Interviewer: The target is an archaeal YkgJ family cysteine cluster protein, possibly just one domain of it: MELTEEDIRRIEKLGFKREGFTVTHADGRVTLKNVNGHCIFLDESTGKCTIYPHRPIGCRLYPIIYDEASGDVTVDPECPAAYTVSRKELEKARSKVLKLIKTIEREALARLRIHP

The starting design is a 68-residue minibinder: NNKEGMIAFLKRHLVRRGIMSAEEFDRKIRELRKNLDEEIIEMMERFMKAAGLSDEEAEAFVRVFRSL

The predicted pose of the binder on its target:
């Protein structure tokens, strides 16, 4: 799950350290850390997110995602509930997903230009 | 350091928008690593602006290309 700086700040306010839940990639993107093939915040015993009220924007929009192969907003075919997403729901979320992608890209480039 | 990260970002940015294939991008970067090529740099600058990068952002990538 790709994260915005706002998402990261929200999770830090819960008491988590950035380095404990993020992975920074060479292209400047930041993603949620996985543990044993799952999101670090997934409680395996309940199948529930331990930070549900404070989820990243990408998690709130899921299963509606940006598909890089098509370059378009789509429903994740791997989600068991994908069939429940109406065309109206997809279109309402489209602008939010595209705005999220633009924010992620802007922040990634900013990290690369500021860093060593 | 940031040079390779900037290249990785640009590849993802252009491919994500359907402006270049990953193979075409890698080929152009390989040519720039061999020799400074103003025609490739000019073409890449046009593609960066078509992809919505600002003039200032495009200049930063051009500086990276000249440093390869």
């Amino acid at each position: 799950m790709e994260l915005t700086e706002e998402d990261i700040r929200r999770i830090e306010k819960l008491g988590f350290k950035r380095e404990g839940f993020t992975v920074t990639h060479a292209d400047g993107r930041v993603t949620l850390k996985n543990v044993n093939g799952h999101c670090i915040f997934l409680d395996e015993s309940t199948g529930k997110c331990t930070i549900y009220p404070h989820r990243p924007i990408g998690c709130r929009l899921y299963p509606i995602i940006y598909d890089e192969a098509s370059g378009d907003v789509t429903v994740d075919p791997e989600c068991p509930a994908a069939y429940t997403v109406s065309r109206k729901e997809l279109e309402k979320a489209r602008s939010k997903v595209l705005k999220l992608i633009k924010t992620i890209e802007r922040e990634a480039l900013a990290r690369l230009r500021i860093h060593p | 350091n940031n040079k390779e990260g900037m290249i990785a970002f640009l590849k993802r940015h252009l491919v994500r928008r359907g402006i270049m294939s990953a193979e075409e991008f890698d080929r152009k970067i390989r040519e720039l690593r061999k020799n400074l090529d103003e025609e490739i740099i000019e073409m890449m600058e046009r593609f960066m602006k078509a992809a919505g990068l600002s003039d200032e952002e495009a200049e930063a990538f051009v500086r990276v290309f000249r440093s390869l």

Where do they meet?

Designer: The binder's first and fourth helices face a target helix bearing Glu105, Leu109 and Leu112. The target's tail lies to one side, and its acidic Glu2 and Glu68 to the other. All structures and binding effects here are computed, not measured.

Interviewer: Does R12K/R17I, in the binder's first helix, help or hurt?

Designer: It hurts badly, in the prediction. Arg12 originally forms salt bridges with target Glu2 and Glu68, and Arg17 with Glu105. The variant has no reliable pose. Lost charge pairing may matter, but I can't separate the mutations.

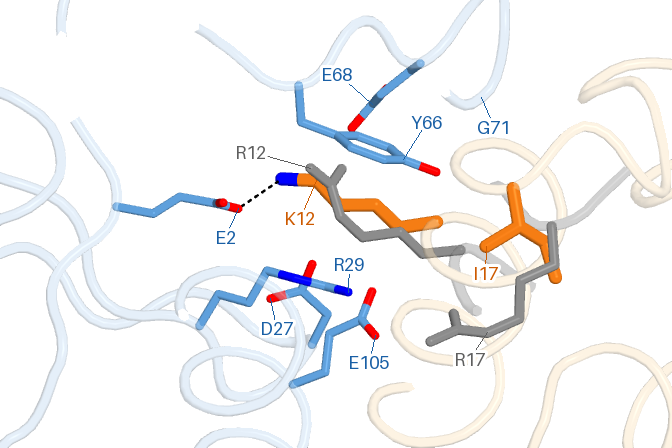
R12K/R17I near target Glu2, Glu68 and Glu105, with old side chains gray, new ones orange and target residues blue. These views use one predicted model apiece and draw its polar contacts as dashes; the description keeps to bonds found in a majority of the models.

Interviewer: So if I introduce R16K in that helix, does binding go down?

Designer: Yes, predicted binding drops. Arg16 pairs with target Glu2, Glu68 and Glu105 and hydrogen-bonds to the Tyr66 backbone. With lysine, the placement is uncertain. This design may rely on arginine's broad charged tip.

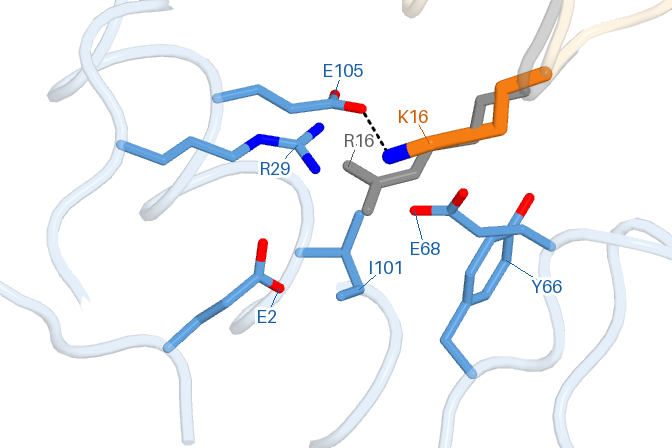
R16K with target Glu2, Tyr66, Glu68 and Glu105.

Interviewer: Is G5L/L53N a stronger or weaker binder than the starting design?

Designer: Much weaker, as modelled. Gly5, in the first helix, grazes target Ala26, Asp27 and Leu112, while Leu53, in a loop, brushes Leu109. No convincing pose emerges, and such faint contacts don't explain why.

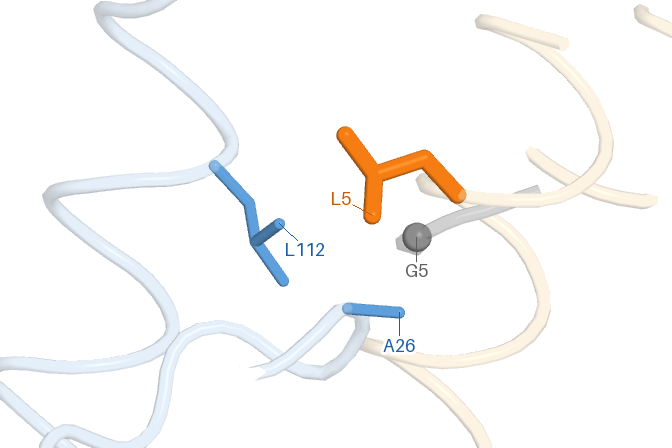
G5L overlaid on the earlier pose, with target Ala26 and Leu112.

Interviewer: I'd welcome your opinion on whether N2T/R17K pushes affinity up or down.

Designer: Down, by prediction. Asn2, in the binder's opening loop, hydrogen-bonds to the backbone of target Leu112 and His115, and Arg17 pairs with Glu105. The variant's position is unresolved, and either mutation could be responsible.

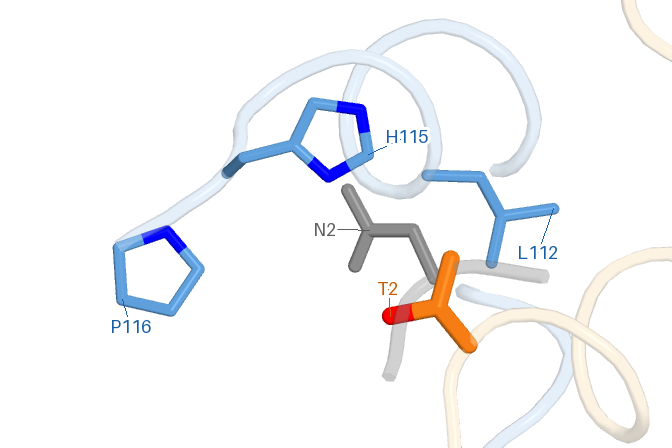
N2T with target Leu112 and His115.

Interviewer: Would H13K, in the first helix, tighten or loosen the grip?

Designer: Tighten it, the model suggests. His13 hardly reaches target Glu105, whereas lysine lies against it and makes a salt bridge. A longer, reliably positive side chain seems to suit that acid. This becomes the current lead.

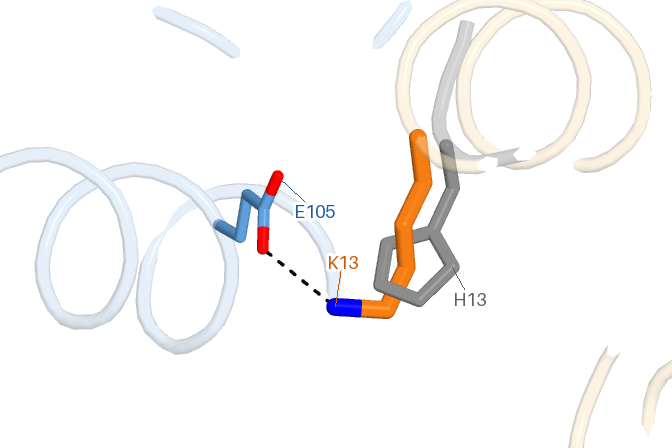
H13K with target Glu105.

Interviewer: Does adding R12Y/R16K help or hurt?

Designer: It's predicted to hurt. Tyr12 hydrogen-bonds to target Glu2 but gives up arginine's salt bridges. Lys16 keeps the Glu105 pairing and the Tyr66 backbone bond, yet loses its bridges to Glu2 and Glu68. Leaving both acids without a charged partner plausibly costs binding.

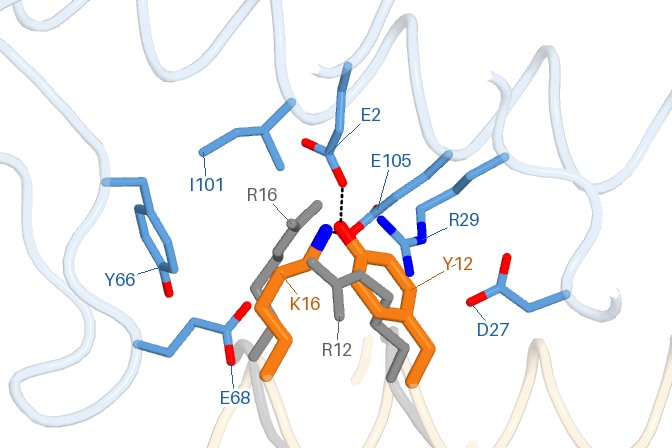
R12Y/R16K with target Glu2, Tyr66, Glu68 and Glu105.

Interviewer: If I introduce M6L/E57D, in the first and fourth helices, does binding go down?

Designer: No, predicted binding goes up, and both mutations carry forward. Met6 touches target Leu109, Leu112 and Arg113, while Leu6 nestles against Leu112 and Ile114. Glu57 rests on Leu109, while Asp57 hydrogen-bonds to His115.

Binder Ala60 and Phe61 also gain Ile114, and Glu56 trades its Arg113 salt bridge for contact with His115, though Asn2 loses its backbone bonds. The pair seems to favor a hydrophobic seat for the target's tail.

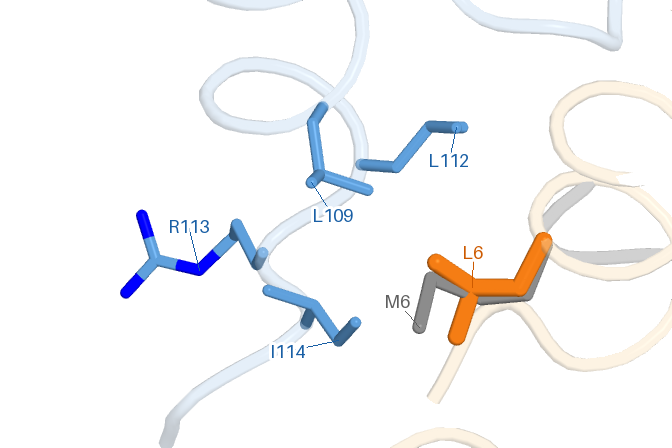
M6L with target Leu109, Leu112, Arg113 and Ile114.

Interviewer: Is L6I stronger or weaker than the current lead?

Designer: Far weaker, computationally. Isoleucine keeps target Ile114 but loses Leu112. It branches nearer the backbone than leucine, so shape probably matters here as well as hydrophobicity.

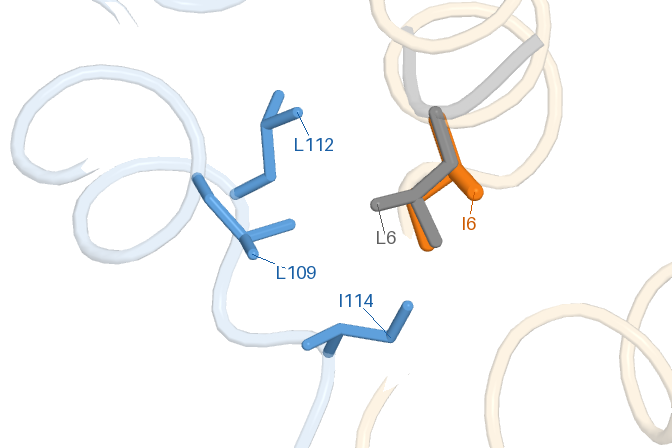
L6I with target Leu112 and Ile114.

Interviewer: Does D57S push affinity up or down?

Designer: Sharply down, in the model. Serine loses the hydrogen bond to target His115 and only skims Leu109. Binder Glu56 and Ala60 also let go of the tail, suggesting that aspartate helps hold it.

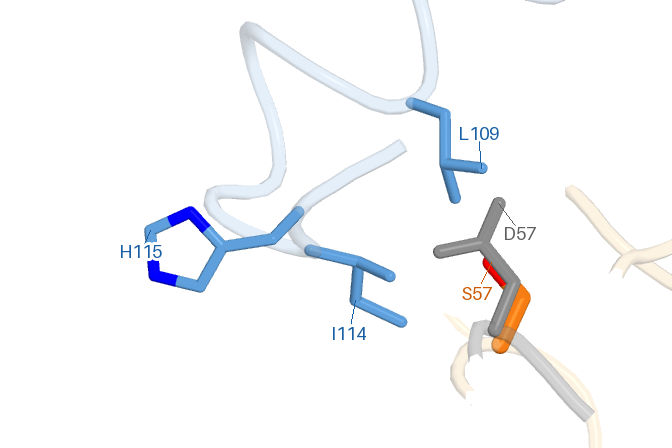
D57S with target Leu109, Ile114 and His115.

Interviewer: Would D57E tighten or loosen the grip?

Designer: Loosen it, I'd predict. The restored glutamate returns to target Leu109, and both it and Glu56 lose His115. The charge is unchanged, so length seems important. This also shows that Asp57 contributes when Leu6 is present.

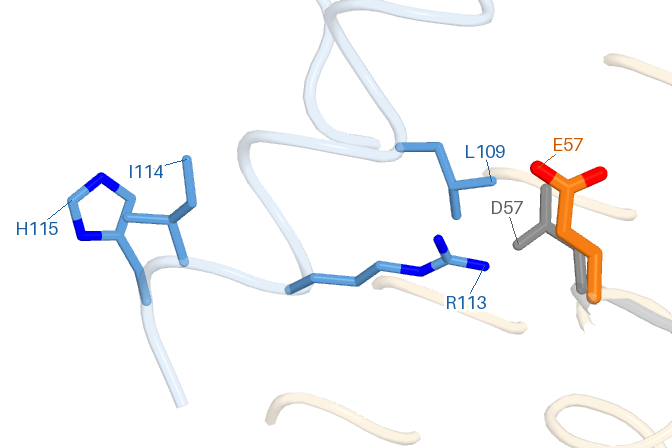
D57E with target Leu109 and His115.

Interviewer: Does D57L help or hurt?

Designer: It's expected to hurt greatly. Leucine touches target Leu109 and Ile114 but cannot hydrogen-bond to His115. Binder Phe9, Lys13 and Arg16 lose contacts too. Hydrophobic contact apparently can't replace a well-placed carboxylate.

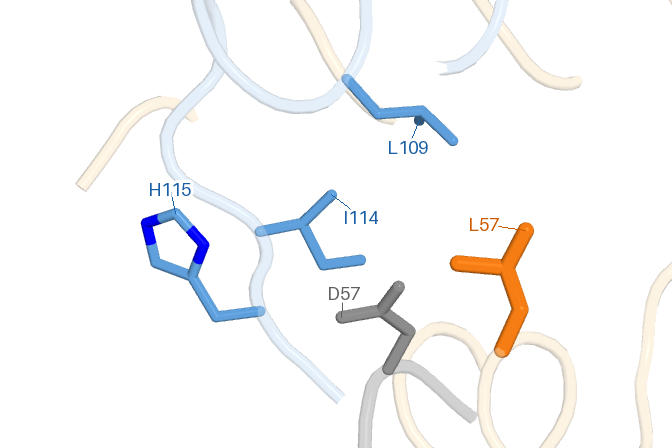
D57L with target Leu109, Ile114 and His115.

Interviewer: With F61K, in the fourth helix, does binding go down?

Designer: Yes, predicted binding falls steeply. Phe61 covers target Leu109 and Ile114, and the lysine variant finds no dependable pose. Putting a charge against those oily side chains is probably costly.

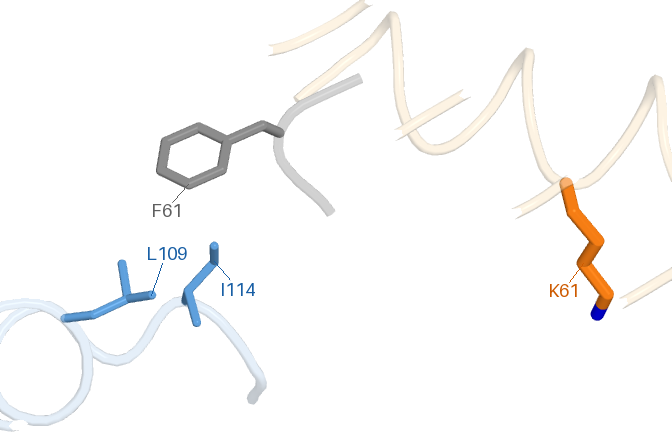
F61K overlaid on the earlier pose, with target Leu109 and Ile114.

Interviewer: Is E56S, in the same helix, stronger or weaker than the current lead?

Designer: Weaker, as modelled. Glu56 leans on target His115, while serine makes no lasting contact. Binder Asp57 switches from His115 to a salt bridge with Arg113, and Leu6 and Ala60 lose Ile114. Glutamate may help position the tail.

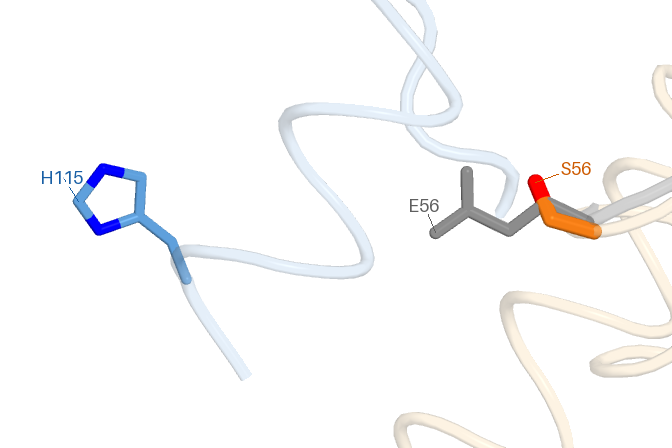
E56S with target His115.

Interviewer: What's your opinion of R16K on the current lead: affinity up or down?

Designer: Up by a large predicted margin, so it carries forward. Lysine merely rests against target Glu68, giving up arginine's salt bridges and its bond to Tyr66. Elsewhere, binder Asn1 meets Arg113, Asn2 forms a backbone hydrogen bond with Leu112, and Asp57 pairs with Arg106. Binder Phe9 loses Leu112, and Arg17 loses Glu105.

Local contacts don't explain the gain. Since this mutation hurts the starting design, I infer that it depends on the mutations now around it, perhaps letting the binder settle differently.

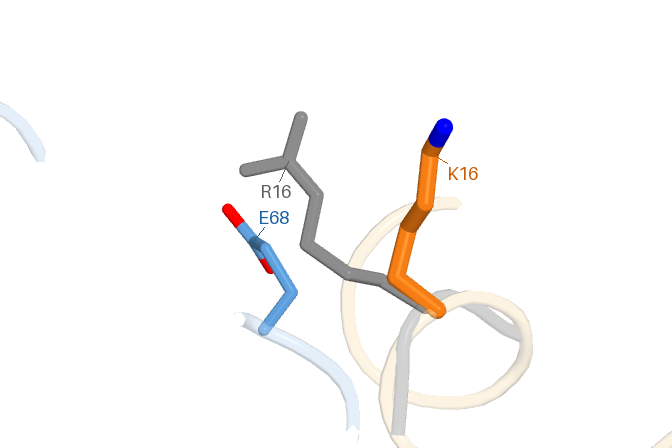
R16K with target Glu68, the old binder overlaid on the new pose.

Interviewer: Would R12E tighten or loosen the grip?

Designer: Loosen it greatly, by prediction. Arg12 pairs with target Glu68, despite lying against the positive Arg29. Glutamate might suit Arg29, but it likely repels Glu68, and no trustworthy pose appears.

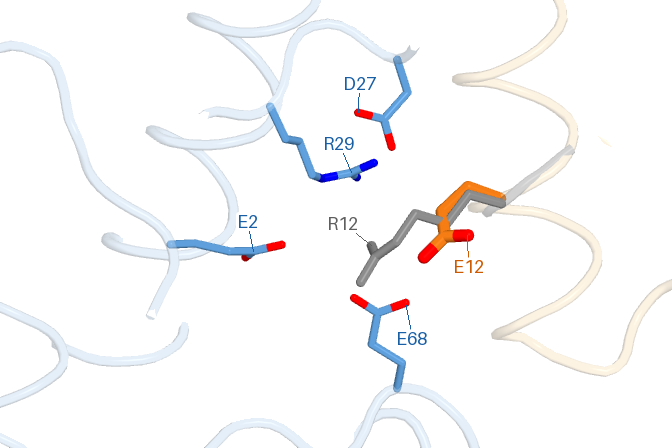
R12E with target Arg29 and Glu68.

Interviewer: Does E56R help or hurt?

Designer: It hurts considerably, in the model. Arginine still touches target His115, and binder Arg12 and Arg17 even gain contacts with Glu2 and Gly71, so contacts don't explain it. Positive charge may be unwelcome near a tail carrying Arg113.

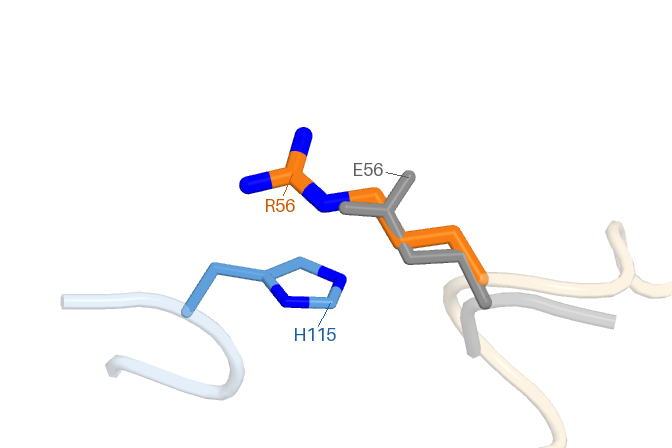
E56R with target His115.

Interviewer: If I introduce R17N, does binding go down?

Designer: No, predicted binding holds about steady, and the current lead stays. Arg17 now only grazes target Glu68 and Ala69, as does asparagine, so there is probably little to lose.

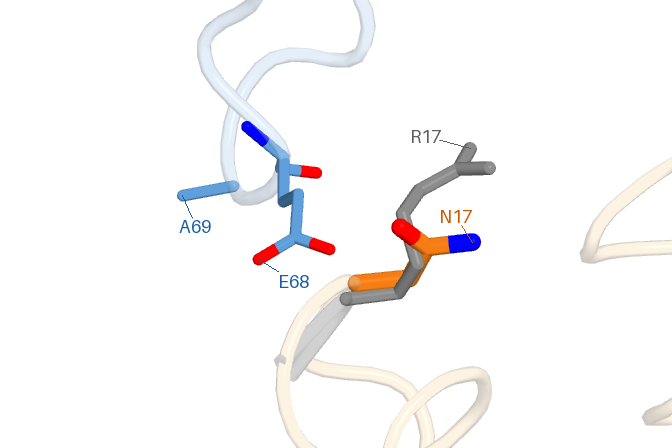
R17N with target Glu68 and Ala69.

Interviewer: Is A60L, in the fourth helix, stronger or weaker than the current lead?

Designer: Much weaker, the prediction says. Alanine sits against target Ile114, whereas leucine meets Arg113 instead. Binder Asn1, Leu6 and Glu56 lose tail contacts, although Arg12 gains Glu2. The extra bulk likely crowds Ile114 out.

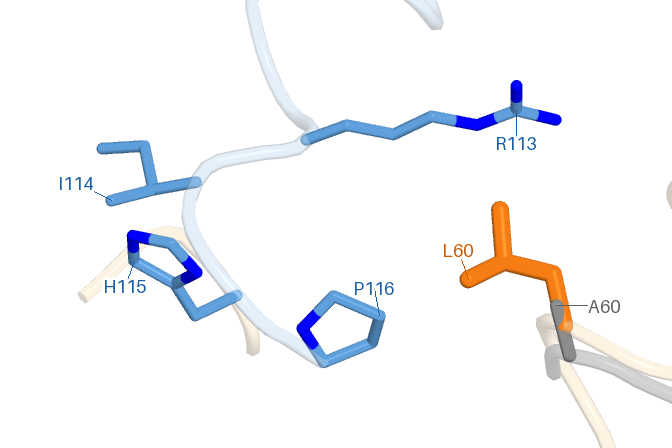
A60L with target Arg113, Ile114 and His115.

Interviewer: Does N1M/F9R push affinity up or down?

Designer: Far down, as computed. Asn1, at the binder's tip, touches target Arg113, and Phe9, in the first helix, spans Asp27, Glu105, Ala108 and Leu109. The variant has no settled pose. I suspect replacing that ring with a charge, but neither mutation appears alone.

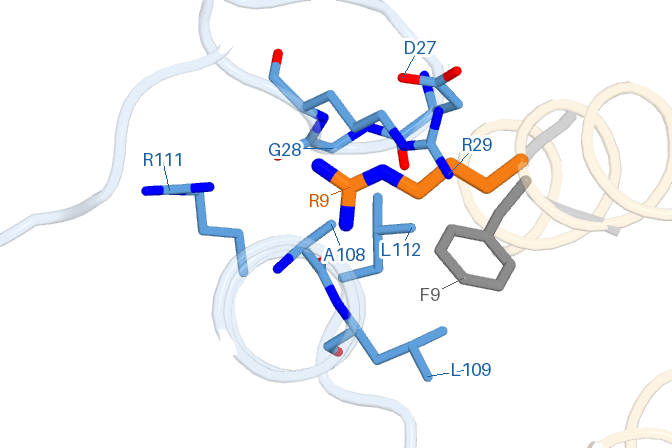
F9R overlaid on the earlier pose, with target Asp27, Ala108 and Leu109.

Interviewer: Which design comes out best overall?

Designer: The one carrying M6L/H13K/R16K/E57D, predicted to bind far better than the start, with a confidently modelled interface: NNKEGLIAFLKRKLVKRGIMSAEEFDRKIRELRKNLDEEIIEMMERFMKAAGLSDEDAEAFVRVFRSL

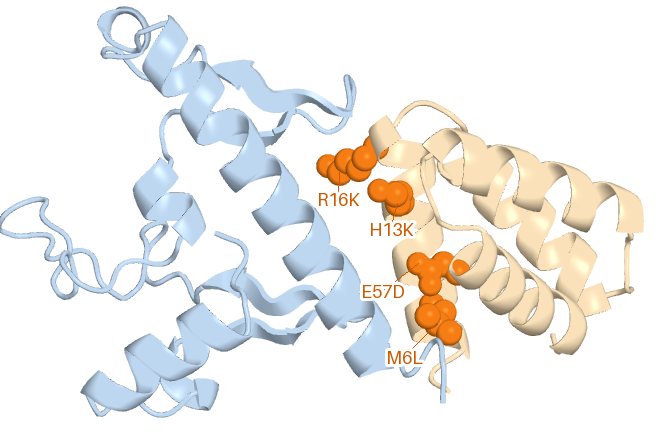
The final complex, target pale blue and binder pale orange, with side chains that differ from the start as orange spheres.

Interviewer: So what does this target want from a binder?

Designer: The predictions favor a closely fitted hydrophobic center: binder Leu6, Phe61 and probably Phe9 against the target's Leu109, Leu112 and Ile114, with a small Ala60 leaving room for Ile114.

On one flank they favor positive side chains, Lys13 for target Glu105 and Arg12 for Glu68. Lysine at binder position 16 is favored only with the other final mutations in place, and position 17 then tolerates asparagine. On the other flank they favor acids: the short Asp57 for target His115 and Arg106, and Glu56 alongside His115.

They argue against charge in the hydrophobic center, isoleucine at binder position 6, bulk at 60, reversed charges at 12 or 56, and serine, glutamate or leucine at 57.